Client: The target is a bacterial GNAT family acetyltransferase: MQLHYQTLAYDALSRDQLYAILRLRAAVFVVEQNCPYQDLDDKDQASHHVLGLTEEGRLAAYTRLVPKGVSYPEYASIGRVITAPFARGKGVGRPLMTTSIAALFDLWGKQAIKISAQAHLQDFYGSVGFEGVGDIYDEDGIPHRAMVFY

The starting minibinder is: GKEEEERRKRLMRKYYDKLGDEFGYEPDNPPNGYGKTEEERKKNKRYPSEETKELYRKAYQLVEELKKAPVEELEELMEEYLEELREMRANQ

Modelled complex:
């Protein structure tokens, strides 16, 4: 599946784009995972939002590019990584990540990117250039590992 | 030798891509929850269902199993493991 990507600052999002982003995040992180929590963590305002859109304009993939100093004192980050349910199994995950890394560098220059990866994905992130740092740890009851793209 | 190692890398990369595509839903960064106080952070922390936690723990275990498997078994095991994960998610 080929997607069209846009990277937008929070203030550049239309109301409909913001609604679509938040609806997708709620559908996956809260409803699908049966996990009540407050997804709106006040980081969206300082972040850029990567939207992967179908030709029809449907939101199929998403990441949040978080500037240095917001999630990590010395690193930018990529989070809220989502492939929408209808787009799963169609080869979207890797292009989403490679596009997100490139967009981050276009915005803020080449720099280290840090993530807290679920352990089942550490080799996926490794294949796009992240390196694991430290040991596996428990976060939200799920194994994680810190990883850095240098 | 070299041909076997390259085939393993190619197959494993295809599997990693399927995990990233079908099971790659990353909430953001530590810490566990947000807020100025420990009480606020605990209230705002994620508490996935036991079924969701089991799914992603299993996904990790199965990647580690594939790394140990002979290269000639990988394609069949990968299909079997992906189907197992899909069934676990469907039964949540």
């Amino acid at each position: 599946m080929q997607l069209h990507y846009q990277t937008l600052a929070y203030d550049a999002l239309s109301r409909d784009q913001l609604y679509a982003i938040l609806r997708l995040r709620a559908a996956v992180f809260v409803v699908e995972q049966n996990c009540p929590y407050q997804d709106l963590d006040d980081k969206d305002q300082a972040s850029h939002h990567v939207l992967g859109l179908t030709e029809e304009g449907r939101l199929a993939a998403y990441t949040r590019l978080v500037p240095k100093g917001v999630s990590y004192p010395e690193y930018a980050s990529i989070g809220r990584v989502i492939t929408a349910p209808f787009a799963r199994g169609k080869g979207v995950g890797r292009p989403l990540m490679t596009t997100s890394i490139a967009a981050l560098f276009d915005l803020w220059g080449k720099q280290a990117i840090k993530i807290s990866a679920q352990a089942h994905l550490q080799d996926f992130y490794g294949s796009v250039g992240f390196e694991g740092v430290g040991d596996i740890y428990d976060e939200d009851g799920i194994p994680h590992r810190a990883m850095v793209f240098y | 030798g070299k041909e076997e190692e390259e085939r393993r890398k190619r197959l494993m990369r295809k599997y990693y891509d399927k995990l990233g595509d079908e099971f790659g839903y990353e909430p953001d960064n530590p810490p566990n929850g947000y807020g100025k106080t420990e009480e606020e952070r605990k209230k705002n922390k994620r508490y996935p269902s036991e079924e969701t936690k089991e799914l992603y723990r299993k996904a990790y275990q199965l990647v580690e199993e594939l790394k140990k498997a002979p290269v000639e078994e990988l394609e069949e095991l990968m299909e079997e493991y992906l189907e197992e994960l899909r069934e676990m998610r469907a039964n949540q």

Consultant: All structures and binding effects here are model predictions, so experiments might show something different.

Client: Is mutating the binder with Leu19→Lys and Pro31→Lys harmful or helpful to the complex?

Consultant: Very harmful, by prediction, so the starting design remains the running best. Leu19, in the first helix, only grazes target His120 and Leu121. Lysine hydrogen-bonds to the His120 backbone, but binder Phe23 loses its own bond to that histidine. Loop position 31 stays peripheral. These changes don't clearly explain so large a drop.

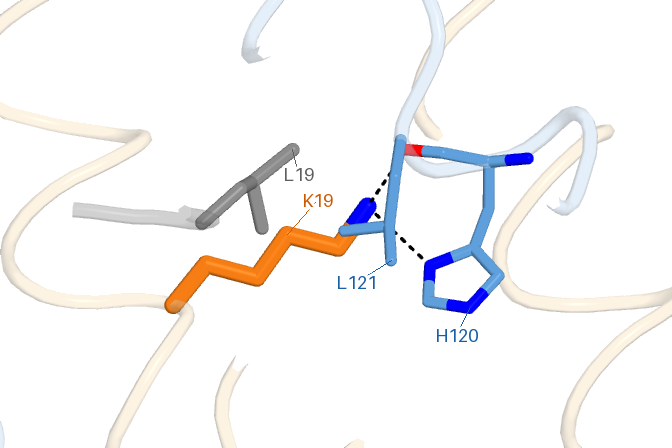
Leu19→Lys near target His120 and Leu121, with the old side chain gray, the new one orange and the target's residues blue. Each close-up shows one of several predicted models, with close polar atoms joined by dashes; only those that persist from model to model count as bonds in the text.

Client: Does the Arg13→Gln, Arg46→His variant lose or gain affinity relative to the running best?

Consultant: Neither is predicted, so it isn't kept. In the first helix, Gln13 trades a like-charge contact with target Arg94 for a hydrogen bond to Ser127. In the loop, His46 gives up arginine's salt bridge to target Asp140 but preserves hydrogen bonds to Gln33 and the Phe29 backbone. Gains and losses may cancel.

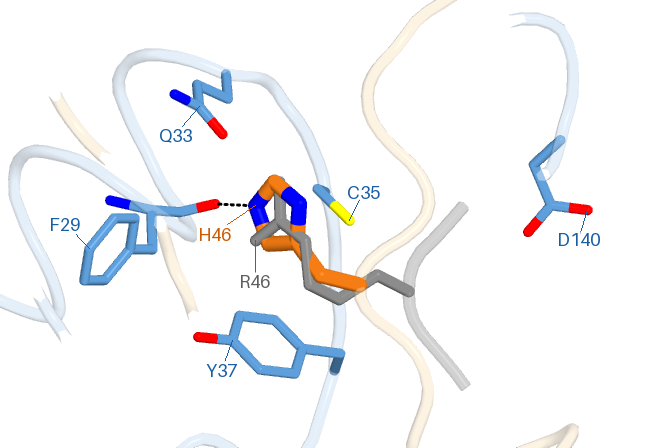
Arg46→His among target Phe29, Gln33, Cys35, Tyr37 and Asp140.

Client: Evaluate the effect of Tyr34→Pro and Lys67→Phe on affinity.

Consultant: Predicted affinity falls sharply, and both are discarded. Loop residue Tyr34 hydrogen-bonds to the backbone of target Leu40 and rests on Asp41, while Lys67, in the third helix, forms a salt bridge with target Asp123. Neither replacement offers those polar groups, but the variant has no reliable pose, and I can't apportion blame.

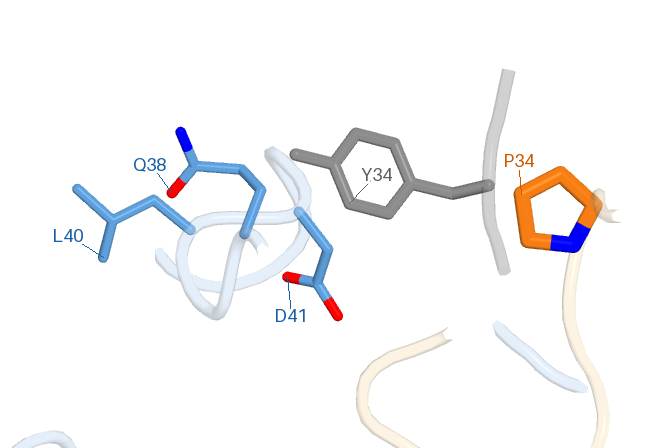
Tyr34→Pro overlaid on the earlier pose, near target Gln38, Leu40 and Asp41.

Client: Do Tyr34→His and Tyr56→His harm or help the complex?

Consultant: They are predicted to harm it badly and aren't kept. Tyr56, in the third helix, lies against target His120 and Ile142. Smaller, more polar histidine might cover that surface poorly, but position 34 changes too, and the new placement is too uncertain to show contacts.

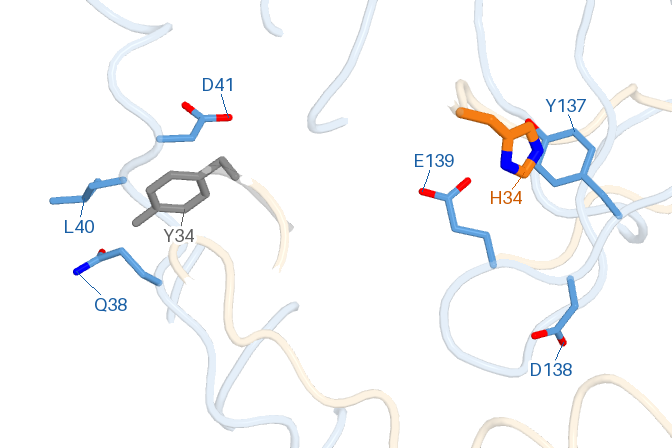
Tyr34→His overlaid on the earlier pose, near target Leu40, Asp41 and Glu139.

Client: Is affinity lost or gained with Glu22→Gln and Arg46→Leu?

Consultant: A large loss is predicted, so the running best stands. The binder shifts, and first-helix position 22 leaves target Arg88 and Gly89. Leu46 touches target Pro36 and Tyr37 but can't reproduce arginine's polar bonds, some of which histidine retained. Binder Asp21 also loses hydrogen bonds to the backbone of target Lys90 and Gly91.

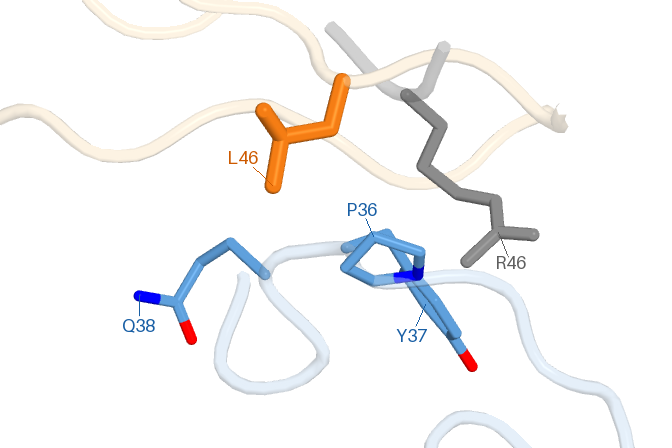
Arg46→Leu near target Pro36, Tyr37 and Gln38, with the old binder overlaid on the new pose.

Client: Evaluate Glu22→Asn with Arg57→Lys.

Consultant: There is no discernible effect on predicted affinity, and neither is adopted. Shorter Asn22 only brushes target Arg88 and Gly89. In the third helix, Lys57 still rests on target Pro143 but lacks arginine's hydrogen bond to the Gly141 backbone. Binder Arg46 exchanges hydrogen bonds for a salt bridge to target Glu139, which may compensate.

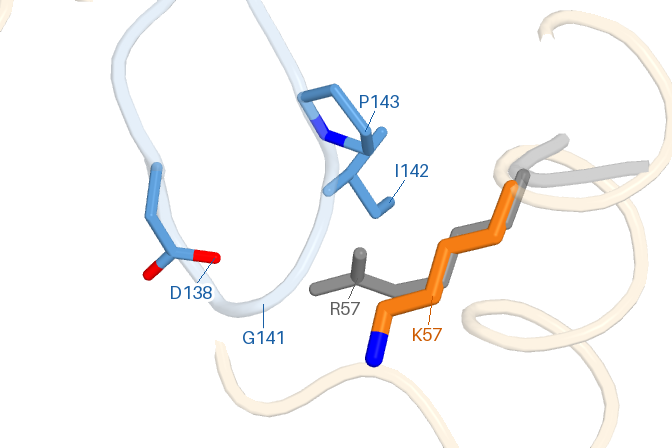
Arg57→Lys beside target Gly141, Ile142 and Pro143.

Client: Are Asp17→Gln and Tyr34→Leu harmful or helpful?

Consultant: Strongly harmful in the prediction, so both are dropped. Asp17, in the first helix, pairs with target Arg94, a salt bridge that neutral glutamine can't form. Leucine lacks the hydroxyl of Tyr34. With no dependable pose, the cause stays open.

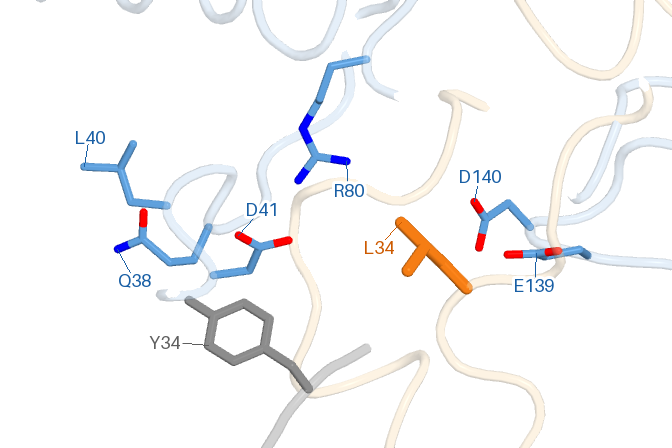
Tyr34→Leu overlaid on the earlier pose, near target Gln38, Leu40 and Asp41.

Client: Does the Asp21→Val, Ala59→Gly variant lose or gain affinity?

Consultant: It is expected to lose a great deal and is set aside. First-helix Asp21 hydrogen-bonds along the target backbone from Gly89 to Gly93, where a loop enters a helix. Such sites suit a carboxylate, and valine's side chain can't accept hydrogen bonds. Third-helix position 59 also loses its contact with target His120, and the binder moves. I suspect the aspartate matters more, though it isn't isolated.

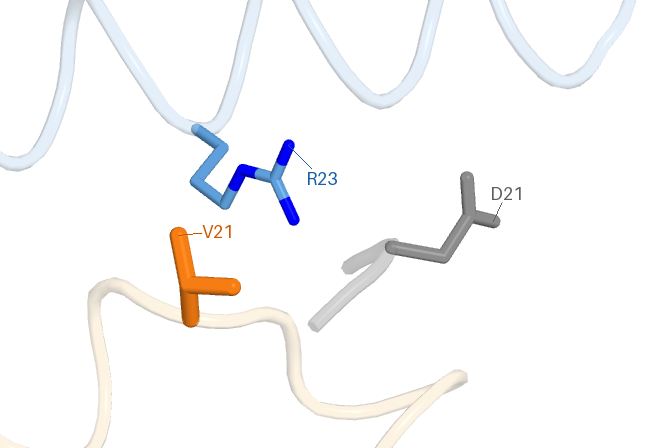
Asp21→Val with target Arg23, the old binder overlaid on the new pose.

Client: Evaluate the effect of Gly20→Phe and Asn29→Gln.

Consultant: Predicted affinity increases, and this becomes the running best. Gly20, in the first helix, hardly reaches the target. Phenylalanine nestles against target Val81, Gly93, Met97, Leu121, Phe124 and Tyr125, a largely hydrophobic pocket suited to an aromatic ring. Loop position 29 stays marginal, so filling the pocket is the likelier explanation, although both mutations go forward together.

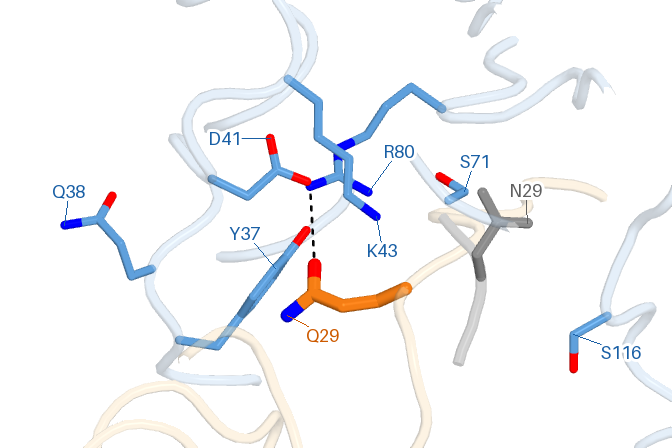
Asn29→Gln near target Asp41, Lys43 and Arg80.

Client: Are Pro31→Arg and Pro48→Lys harmful or helpful?

Consultant: Harmful, the prediction says, so neither stays. Arg31 reaches target Tyr37. Pro48 sits on target Cys35 and Asp140, whereas Lys48 touches Gln33, Cys35 and Ile142 and bonds to Asp140 through its own backbone. However, binder Tyr25 stops resting on target Phe29. Removing the prolines may loosen the loops enough to outweigh the new contacts.

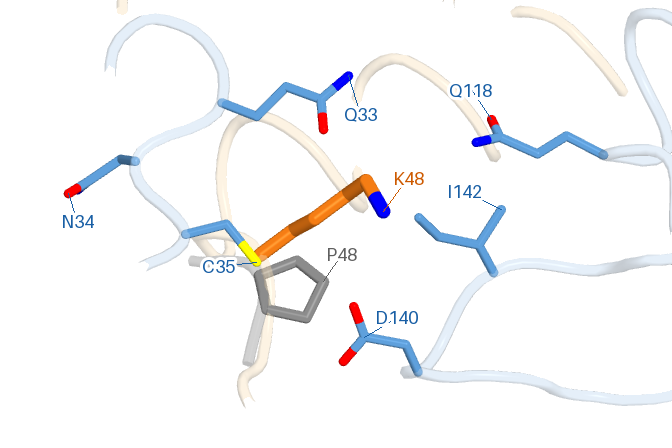
Pro48→Lys near target Gln33, Cys35, Asp140 and Ile142.

Client: Do Gln29→Trp and Arg46→Trp bring a loss or a gain in affinity?

Consultant: A large predicted loss, and both are discarded. The binder repositions, leaving Trp29 without a lasting contact. Position 46 abandons target Cys35, Tyr37 and Asp140 for Arg88 and Gly89, and binder Ser49 loses its backbone pairing with target Asn34. As with leucine, a hydrophobic residue may suit position 46 poorly, though each came with another mutation.

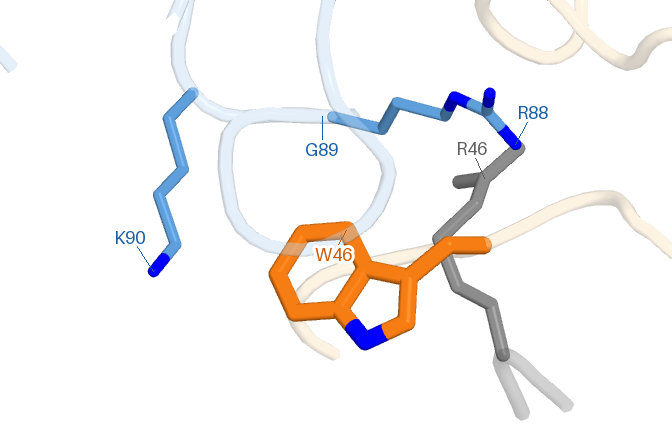
Arg46→Trp near target Arg88, Gly89 and Lys90, with the old binder overlaid on the new pose.

Client: Evaluate Tyr25→Asn with Tyr34→Pro.

Consultant: Modelled affinity increases, and both join the running best. Loop residue Tyr25 leans on target Phe29 and Gln33. Asn25 instead touches Val28, hydrogen-bonds to the Thr83 backbone and bonds to Gln33 through its own backbone. Binder Glu26 and Pro27 gain hydrogen bonds to target Tyr125 and Arg80, respectively, suggesting that the smaller residue lets the loop settle in.

Pro34 gives up tyrosine's contacts with target Asp41 and Asp42, so that tyrosine is dispensable here. The earlier drop with proline may reflect Lys67→Phe or the different background.

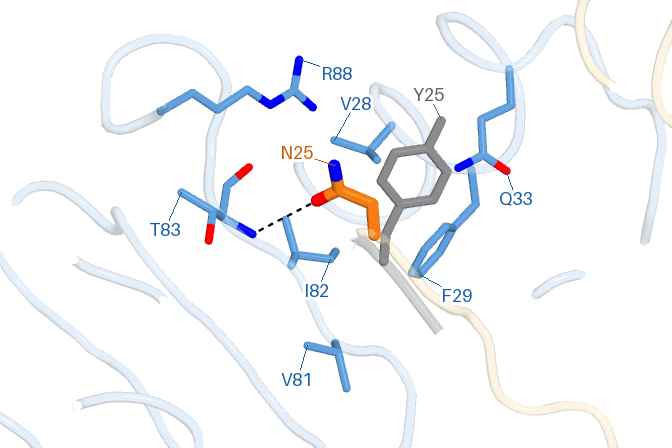
Tyr25→Asn among target Val28, Phe29, Gln33 and Thr83.

Client: Are Arg13→Glu and Tyr16→Met harmful or helpful?

Consultant: Roughly neutral by prediction, so the running best is unchanged. Glu13 removes the like-charge contact with target Arg94 but forms no stable bridge to it. First-helix Met16 keeps tyrosine's contacts with target Asp123 and Phe124 and adds Leu121, so a flexible hydrophobic chain seems able to replace the ring.

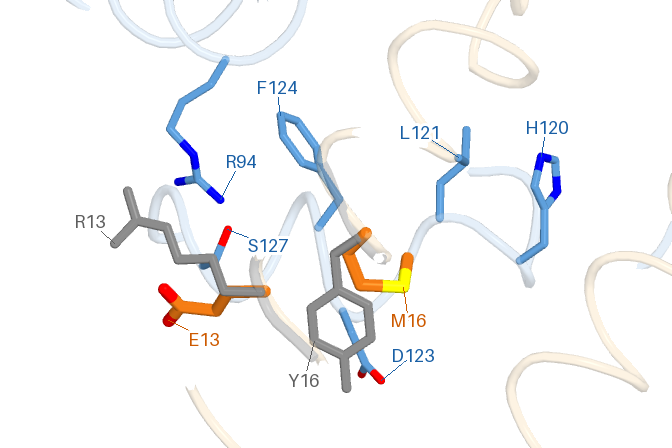
Tyr16→Met and Arg13→Glu near target Arg94, Leu121, Asp123 and Phe124.

Client: Does the Gln29→His, Asn44→Tyr variant lose or gain affinity?

Consultant: Neither, as modelled, and it isn't kept. Position 29 still only skims the target. In the second helix, Asn44 hydrogen-bonds to the backbone of target Gln38. Tyr44 rests on Gln38 and bonds to Asp42 instead, apparently an even exchange.

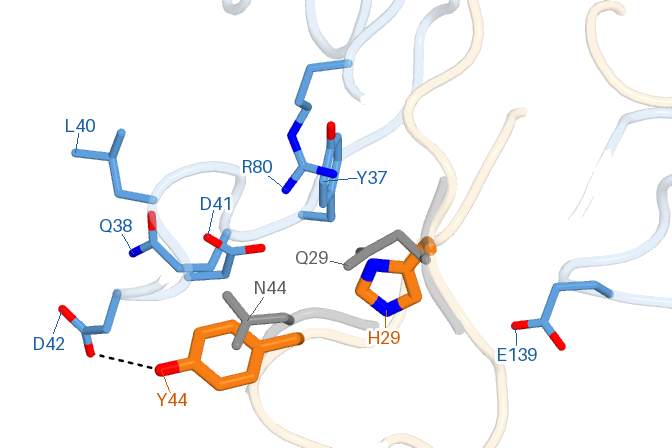
Asn44→Tyr and Gln29→His near target Gln38, Asp41, Asp42 and Glu139.

Client: Evaluate the effect of Tyr56→Met and Ala59→Asn.

Consultant: Predicted affinity decreases, so both are dropped. Met56 still covers target His120 and Ile142 but can't make the hydrogen bond that Tyr56 now has with Gln33. Asn59 stays against His120, while binder Leu19 and Phe23 lose their contacts with it. The missing hydroxyl or crowding around the histidine could be responsible.

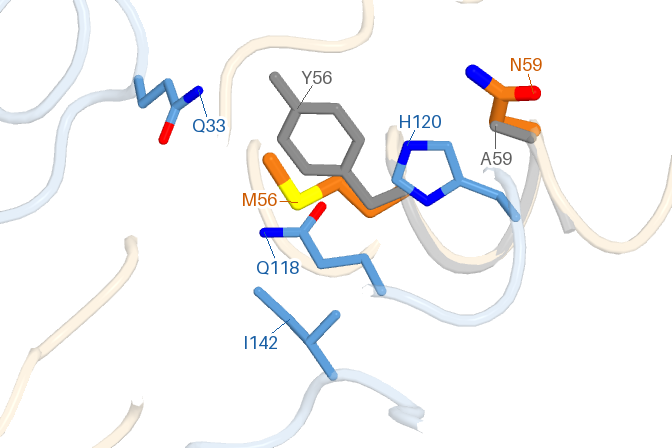
Tyr56→Met and Ala59→Asn near target Gln33, Gln118, His120 and Ile142.

Client: Do Gly24→Tyr and Pro34→Phe harm or help?

Consultant: They are predicted to harm the complex and aren't adopted. Both loop positions gain contacts, Tyr24 with target Val81 and Ile82, and Phe34 with target Gln38, Leu40 and Asp41. Yet binder Asn25 loses its hold on target Val28, Gln33 and Thr83. Bulk at position 24 may push its neighbour out of place.

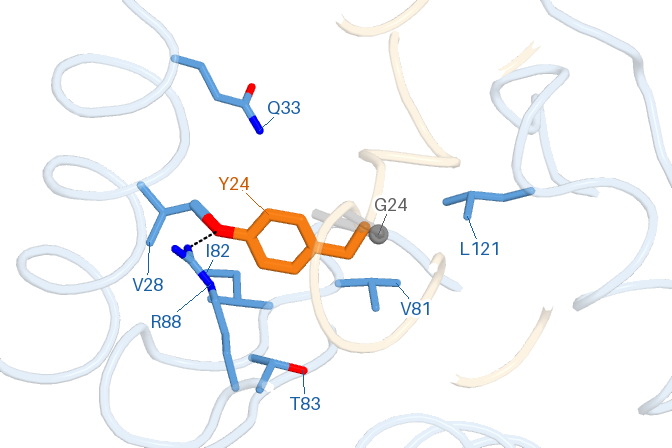
Gly24→Tyr near target Val81, Ile82 and Thr83.

Client: Is affinity lost or gained with Leu19→Thr and Glu22→Pro?

Consultant: A large loss is predicted, so the running best stands. Thr19 loses leucine's contact with target His120, while position 22 remains marginal. Binder Phe20 slips off target Met97, and Asp21 loses its bonds to target Lys90 and Gly91. Proline may distort the first helix, although both variants replacing Leu19 fare badly, so that mutation is also suspect.

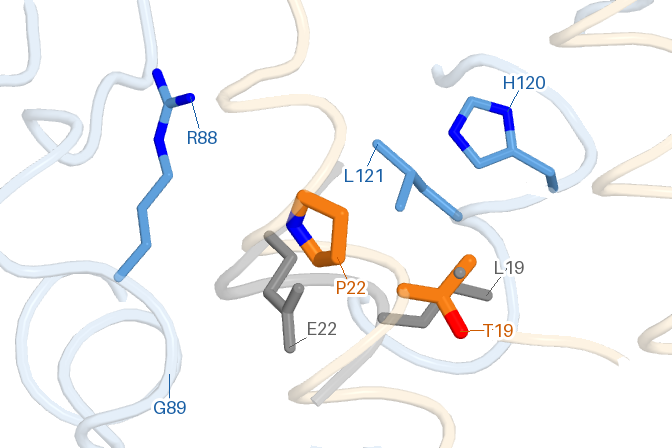
Glu22→Pro and Leu19→Thr near target Arg88, Gly89, His120 and Leu121.

Client: Which design is best overall?

Consultant: The one carrying Gly20→Phe, Tyr25→Asn, Asn29→Gln and Tyr34→Pro. It is predicted to bind far better than the start, with a confidently modelled interface.

Its sequence is: GKEEEERRKRLMRKYYDKLFDEFGNEPDQPPNGPGKTEEERKKNKRYPSEETKELYRKAYQLVEELKKAPVEELEELMEEYLEELREMRANQ

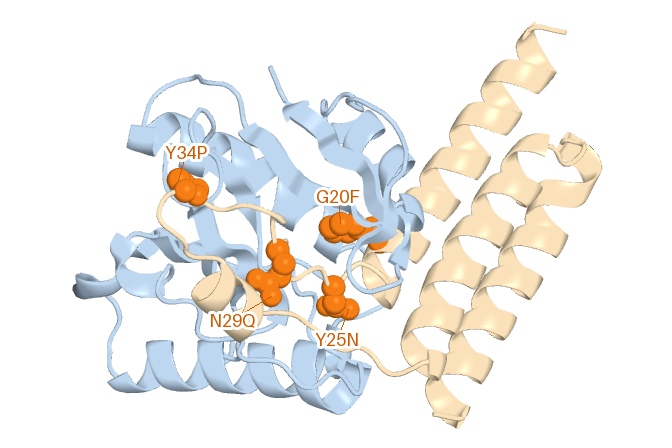
The final complex, with the target pale blue, the binder pale orange and the side chains that differ from the start as orange spheres.

Client: What does this target want from a binder?

Consultant: Mutations come in pairs, so single-position preferences are inferences. In the first helix, the predictions favor an aromatic ring at 20 in the pocket around target Met97 and Phe124, and a carboxylate at 21 against the Gly89 to Gly93 backbone. They also support keeping Leu19 on target His120 and Asp17 opposite target Arg94.

In the loops, they favor glycine at 24 and a small polar residue at 25, with Glu26 and Pro27 pairing along target Arg80 and Val81. Position 46 suits a polar residue such as arginine or histidine, and proline seems preferable at 48. In the third helix, they favor Tyr56 and a small residue at 59 beside target His120, with Lys67 facing target Asp123. Positions 13, 16, 44 and 57 look more tolerant.

The changes to avoid are hydrophobic residues at 21 or 46, bulk at 24 and proline at 22. Extra contacts tend not to pay in these predictions when they displace the hydrogen bonds already holding the binder in place.